# Nanobody design against a cyclophilin TM1367-like domain

The target is the cyclophilin TM1367-like domain-containing protein from a candidate division WOR-3 bacterium.

Target sequence: MPHPNAVAPQPRVDIRTVFSTIQTQLSTIRFNVGGVEFVGTLNSSSLTEKLLSLLPYETVGETWGMEVYFPVDLHVDDPGLVNEVKVGDIAYWPDGPDICLFFGRTPKSTNDAPVVASPVTVIGTFQFVPEDFDRIERRRNGILVNVGPAQ

Starting nanobody, numbered sequentially: QVQLQESGGGLVMTGGSLRLSCAVSGRTSLVFTVAWFRQAPGKEREFVSGMSFIFGSTYSADSVKDRFTISRDKTKNTVYLQMNSLKPEDTAVYYCAAGRIKGLEGVTEPDAWLYWGQGTQVTVSS

All structures and outcomes here come from comparing computer predictions, not from measurements.

## CDR contacts with the target's aromatic and charged residues

Trial 1 makes the changes F32L and K102N in the template, the best design so far. Binder Phe32 rests against target Trp93 and Gly96. Binder Lys102 lies against target Trp64, Tyr69 and Trp93, with a salt bridge to Glu67 and a backbone hydrogen bond to Tyr69. Might this variant be expected to bind more poorly?

Result: Yes, much poorer binding is expected, and no reliable pose emerges. Asparagine probably cannot replace lysine's reach and charge, though either change could be responsible.

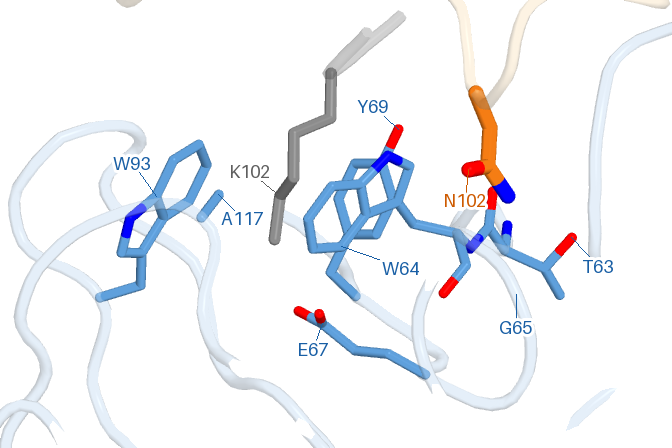
K102N overlaid on the template's pose, with the old side chain gray, the new one orange, and target residues including Trp64, Glu67 and Tyr69 blue. These views use one predicted model apiece and draw its polar contacts as dashes; the text goes by what most predictions agree on, which may be fewer bonds.

Trial 2 pairs G103M with D111W. Binder Gly103 grazes target Trp64, and binder Asp111 forms a salt bridge with target Arg140. Is the pair tolerated without loss of affinity?

Result: No, predicted affinity falls, and the binder's placement is uncertain. Added bulk or the missing negative charge may be the cause.

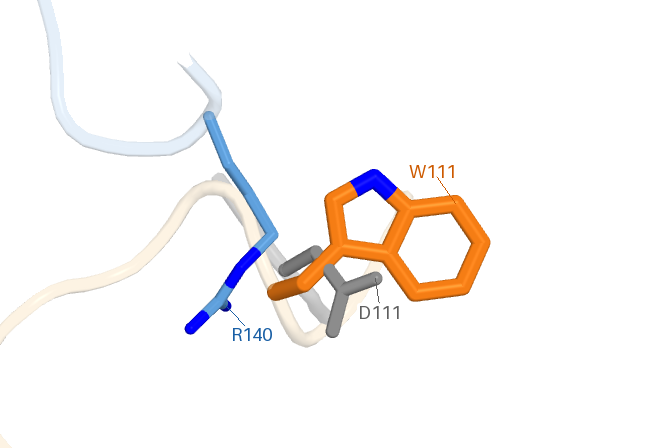
D111W overlaid on the template's pose, beside target Arg140.

Trial 3 combines F32P and F55L. Binder Phe32 meets target Trp93 and Gly96, while binder Phe55 meets target Trp64, Lys108 and Ala117. Do these changes weaken binding?

Result: Yes, predicted binding weakens greatly, with no dependable contacts to inspect. Proline may distort CDR1, but its effect is not isolated.

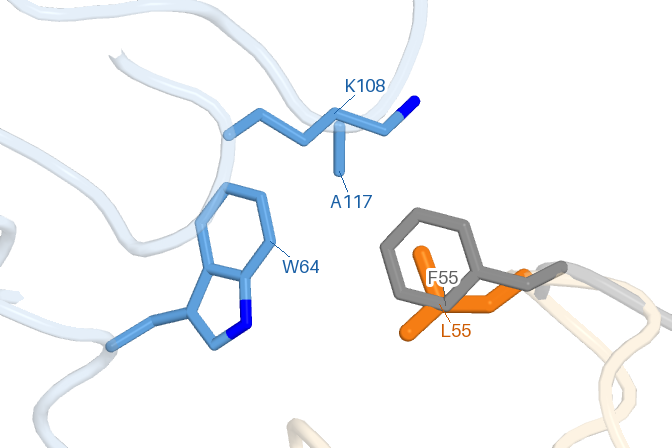
F55L overlaid on the template's pose, with target Trp64, Lys108 and Ala117.

Trial 4 applies F32K and F55Q, replacing the same binder rings beside target Trp93 and Trp64. Should we expect poorer binding?

Result: Yes, poorer binding is expected, and the pose is unresolved. Polar side chains plausibly cover these tryptophans less well than hydrophobic ones.

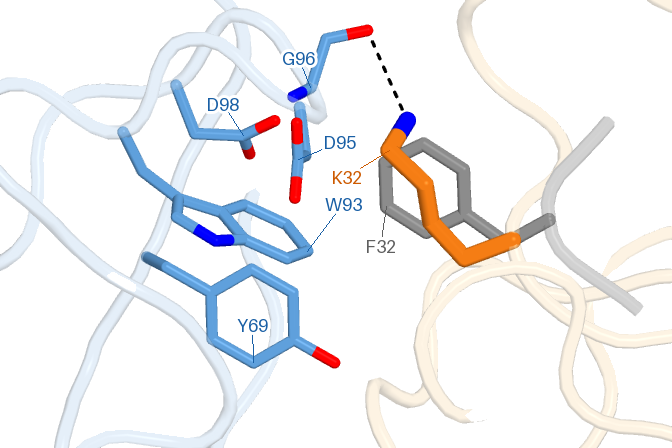
F32K with target Tyr69, Trp93 and Gly96.

Trial 5 makes R100D alone. Binder Arg100 touches target Pro71, forms a salt bridge with Asp98 and makes a backbone hydrogen bond to Tyr69. Is the change tolerated?

Result: No, much of the predicted affinity is lost, and the binder cannot be placed reliably. Reversing the charge probably turns attraction to target Asp98 into repulsion.

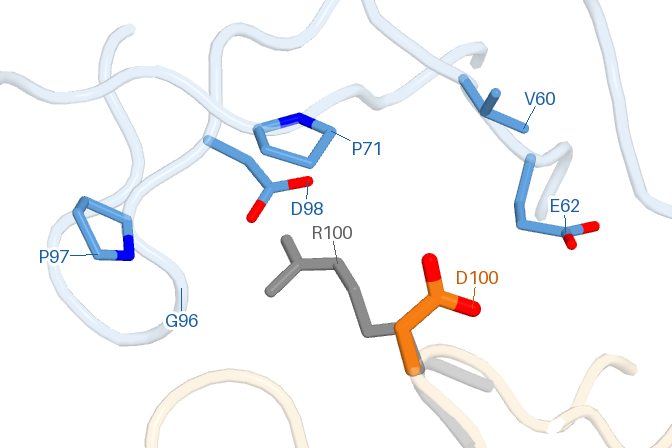
R100D overlaid on the template's pose, with target Glu62, Pro71 and Asp98.

Trial 6 joins F32Y to L114F. Binder Phe32 sits against target Trp93 and Gly96, and binder Leu114 against target Asn141. Does the pair weaken binding?

Result: Yes, modelled binding is weaker, with no trustworthy pose. Both replacements are larger, so crowding at either site is possible.

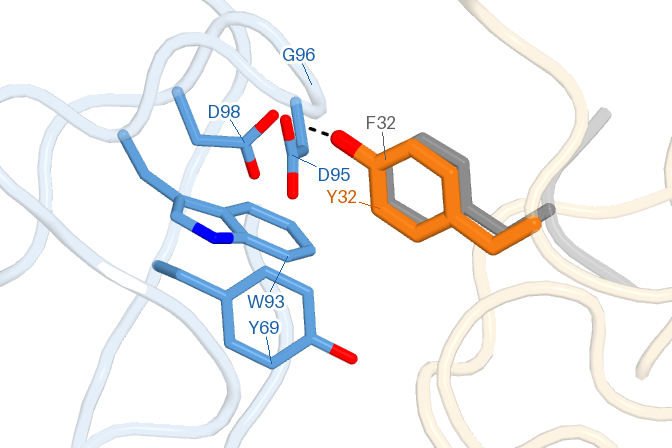
F32Y with target Trp93, Asp95 and Gly96.

## CDR3 and CDR2 around target Tyr69 and Trp64

Trial 7 introduces K102I and E105D. Binder Lys102 reaches target Glu67 among the aromatic rings, while binder Glu105 only brushes target Trp64 and Pro107. Might this variant bind more poorly?

Result: Yes, it is predicted to, and its contacts are uncertain. Isoleucine offers hydrocarbon surface but no salt bridge, a likely cost, although E105D may contribute.

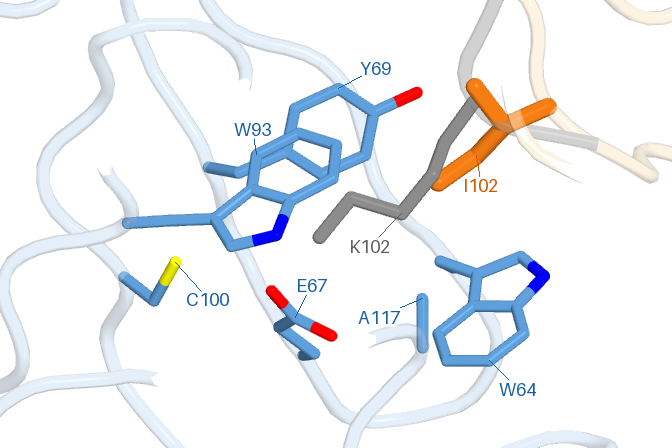
K102I with target Trp64, Glu67, Tyr69 and Trp93.

Trial 8 makes I101Q. Binder Ile101 has only glancing contact with target Tyr69. Is the change tolerated without loss of affinity?

Result: Yes, and predicted affinity even improves greatly, so this variant becomes the template. Binder Gln101 also just skims target Tyr69, leaving the gain unexplained by contacts.

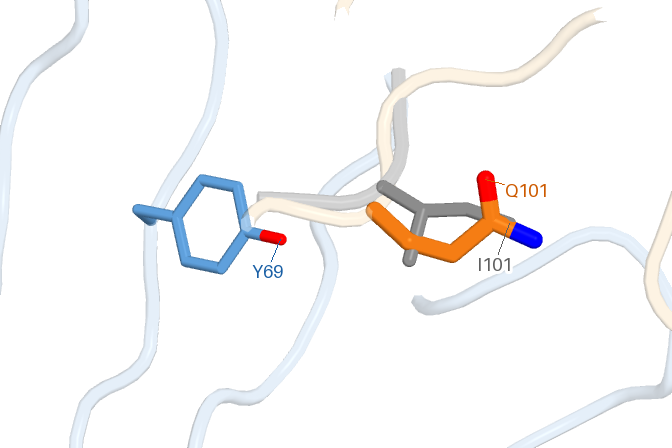
I101Q beside target Tyr69.

Trial 9 puts R100E into the new template. Binder Arg100 still engages target Tyr69, Pro71 and Asp98. Does the change weaken binding?

Result: Yes, computed binding drops sharply, and no convincing pose remains. Glutamate is longer than aspartate yet also fares badly, consistent with an acid being unwelcome near target Asp98.

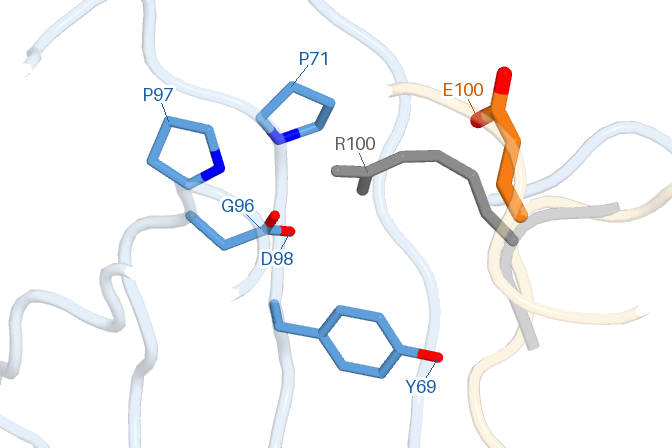
R100E overlaid on the template's pose, with target Tyr69, Pro71 and Asp98.

Trial 10 combines E105M and D111L. Binder Glu105 lightly touches target Trp64 and Pro107, and binder Asp111 leans on target Arg140, now without a salt bridge. Is poorer binding to be expected?

Result: Yes, far poorer binding is expected, with the arrangement in doubt. Exchanging two acids for hydrophobic residues may disturb CDR3, but their modest contacts do not explain so large a loss.

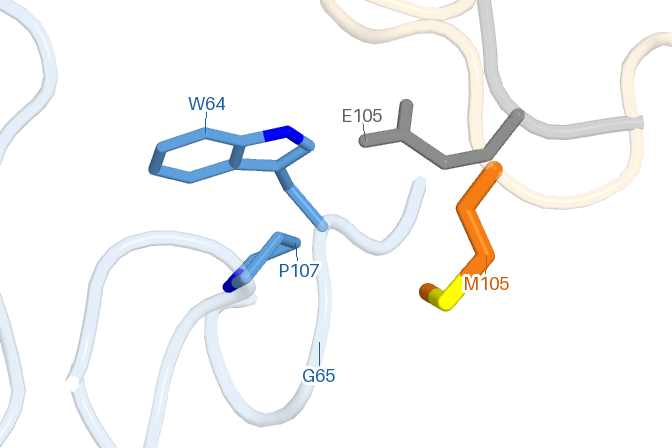
E105M with target Trp64, Gly65 and Pro107.

Trial 11 pairs F55V with Q101R. Binder Phe55 contacts target Trp64, Lys108 and Ala117, while binder Gln101 grazes target Tyr69. Is affinity preserved?

Result: Yes, and it is predicted to improve, so both changes enter the template. Binder Val55 keeps only the contact with target Trp64, and binder Arg101 gains a salt bridge to target Glu62. That charge pair may outweigh the reduced packing, though neither change is tested alone.

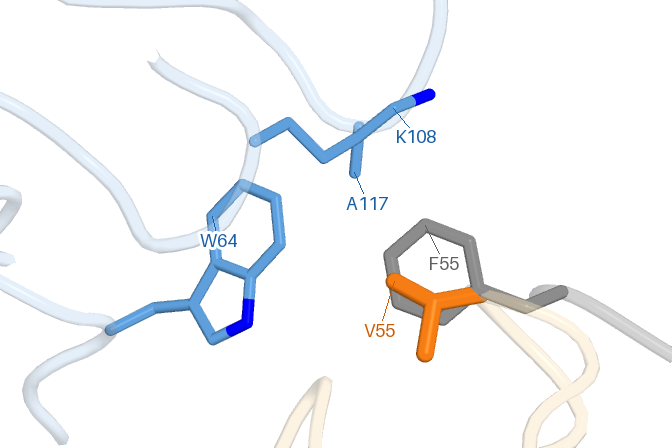
F55V with target Trp64, Lys108 and Ala117.

Trial 12 makes K102H. Binder Lys102 still pairs with target Glu67 amid Trp64, Tyr69 and Trp93. Does histidine weaken binding?

Result: Yes, predicted binding is far weaker, and no pose is credible. Histidine is shorter and mostly neutral, so it probably cannot maintain the salt bridge.

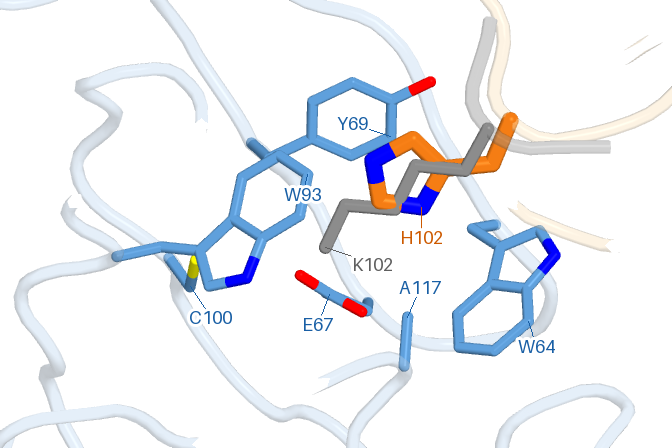
K102H with target Trp64, Glu67, Tyr69 and Trp93.

## Along CDR3, from target Arg140 to Asp98

Trial 13 makes A112D. Binder Ala112 scarcely reaches target Arg140. Might the variant bind more poorly?

Result: No, predicted binding is similar, and the template stays as it is. Binder Asp112 remains in marginal contact with target Arg140, suggesting that nearby opposite charges add little unless they actually pair.

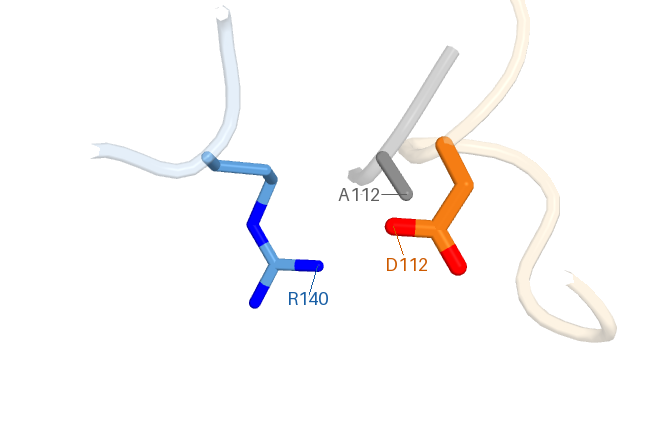
A112D beside target Arg140.

Trial 14 combines K102W and A112P. Binder Lys102 engages target Glu67 and the surrounding rings, while binder Ala112 brushes target Arg140. Are the changes tolerated?

Result: No, computed affinity falls steeply, and the binder has no settled position. Tryptophan is uncharged and may be too bulky here, while proline could also strain the loop.

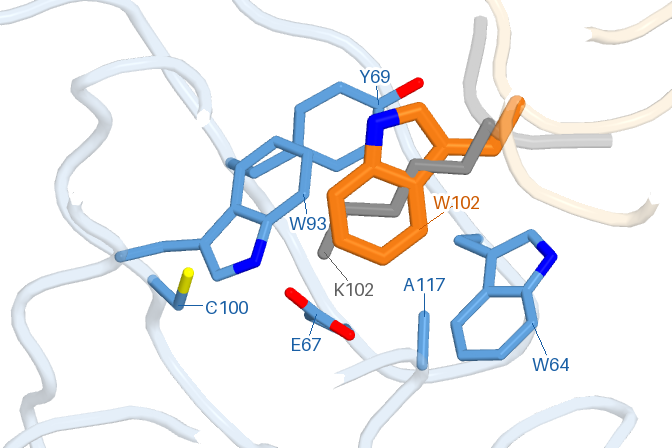
K102W with target Trp64, Glu67, Tyr69 and Trp93.

Trial 15 introduces G99R and V107I. Neither Gly99 nor Val107 of the binder touches the target consistently. Do these changes weaken binding?

Result: No, they strengthen predicted binding, and both join the template. Neither new residue makes lasting target contact, and binder Asp111 loses its contact with target Arg140. The contacts do not explain the gain, which might reflect altered loop shape.

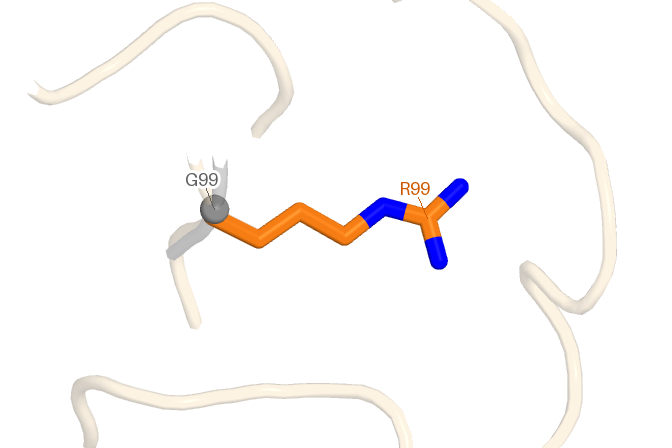
G99R, with no target residue near enough to be drawn.

Trial 16 pairs I54M with R100M. Binder Ile54 rests on target Trp93, while binder Arg100 touches target Pro71 and pairs with Asp98. Should poorer binding be expected?

Result: Yes, much poorer binding is expected, without a dependable pose. Methionine is long but uncharged, so losing the salt bridge is a plausible cause, though I54M may share responsibility.

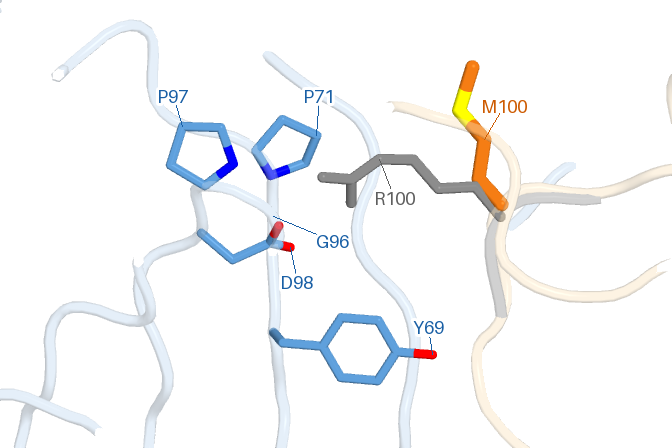
R100M overlaid on the template's pose, with target Tyr69, Pro71 and Asp98.

## The whole interface

The best design is the template from trial 15, carrying F55V, G99R, I101R and V107I. It has a confidently modelled interface and is predicted to bind far better than the start.

Final sequence: QVQLQESGGGLVMTGGSLRLSCAVSGRTSLVFTVAWFRQAPGKEREFVSGMSFIVGSTYSADSVKDRFTISRDKTKNTVYLQMNSLKPEDTAVYYCAARRRKGLEGITEPDAWLYWGQGTQVTVSS

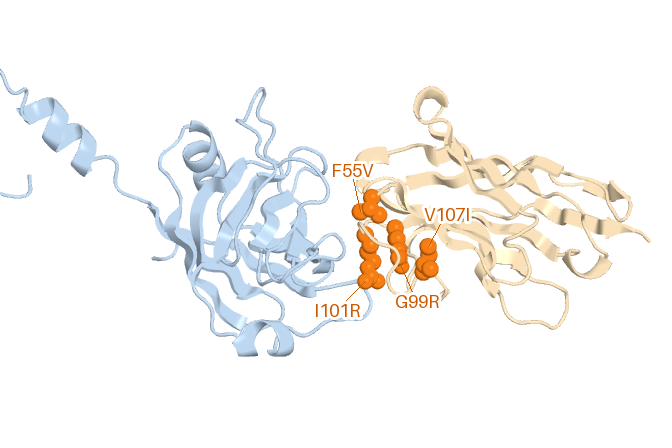
The final complex, with the target pale blue, the binder pale orange and side chains that differ from the start as orange spheres.

The predictions favor long, positive CDR3 side chains facing the target's acids. Binder Arg100 pairs with target Asp98, and binder Lys102 with target Glu67 among Trp64, Tyr69 and Trp93. At binder position 101, glutamine is strongly preferred to isoleucine. The best design has arginine there, reaching target Glu62 despite the like charge of target Arg138 nearby.

They also favor hydrophobic cover for the target's tryptophans: binder Phe32 and Ile54 on Trp93, and binder Val55 on Trp64. This evidence is less direct, coming from paired changes, as does the support for binder Arg99 and Ile107.

The predictions argue most clearly against acids at binder position 100 and against replacing Lys102. More tentatively, they discourage changing binder Phe32 or putting hydrophobic residues in place of binder Asp111.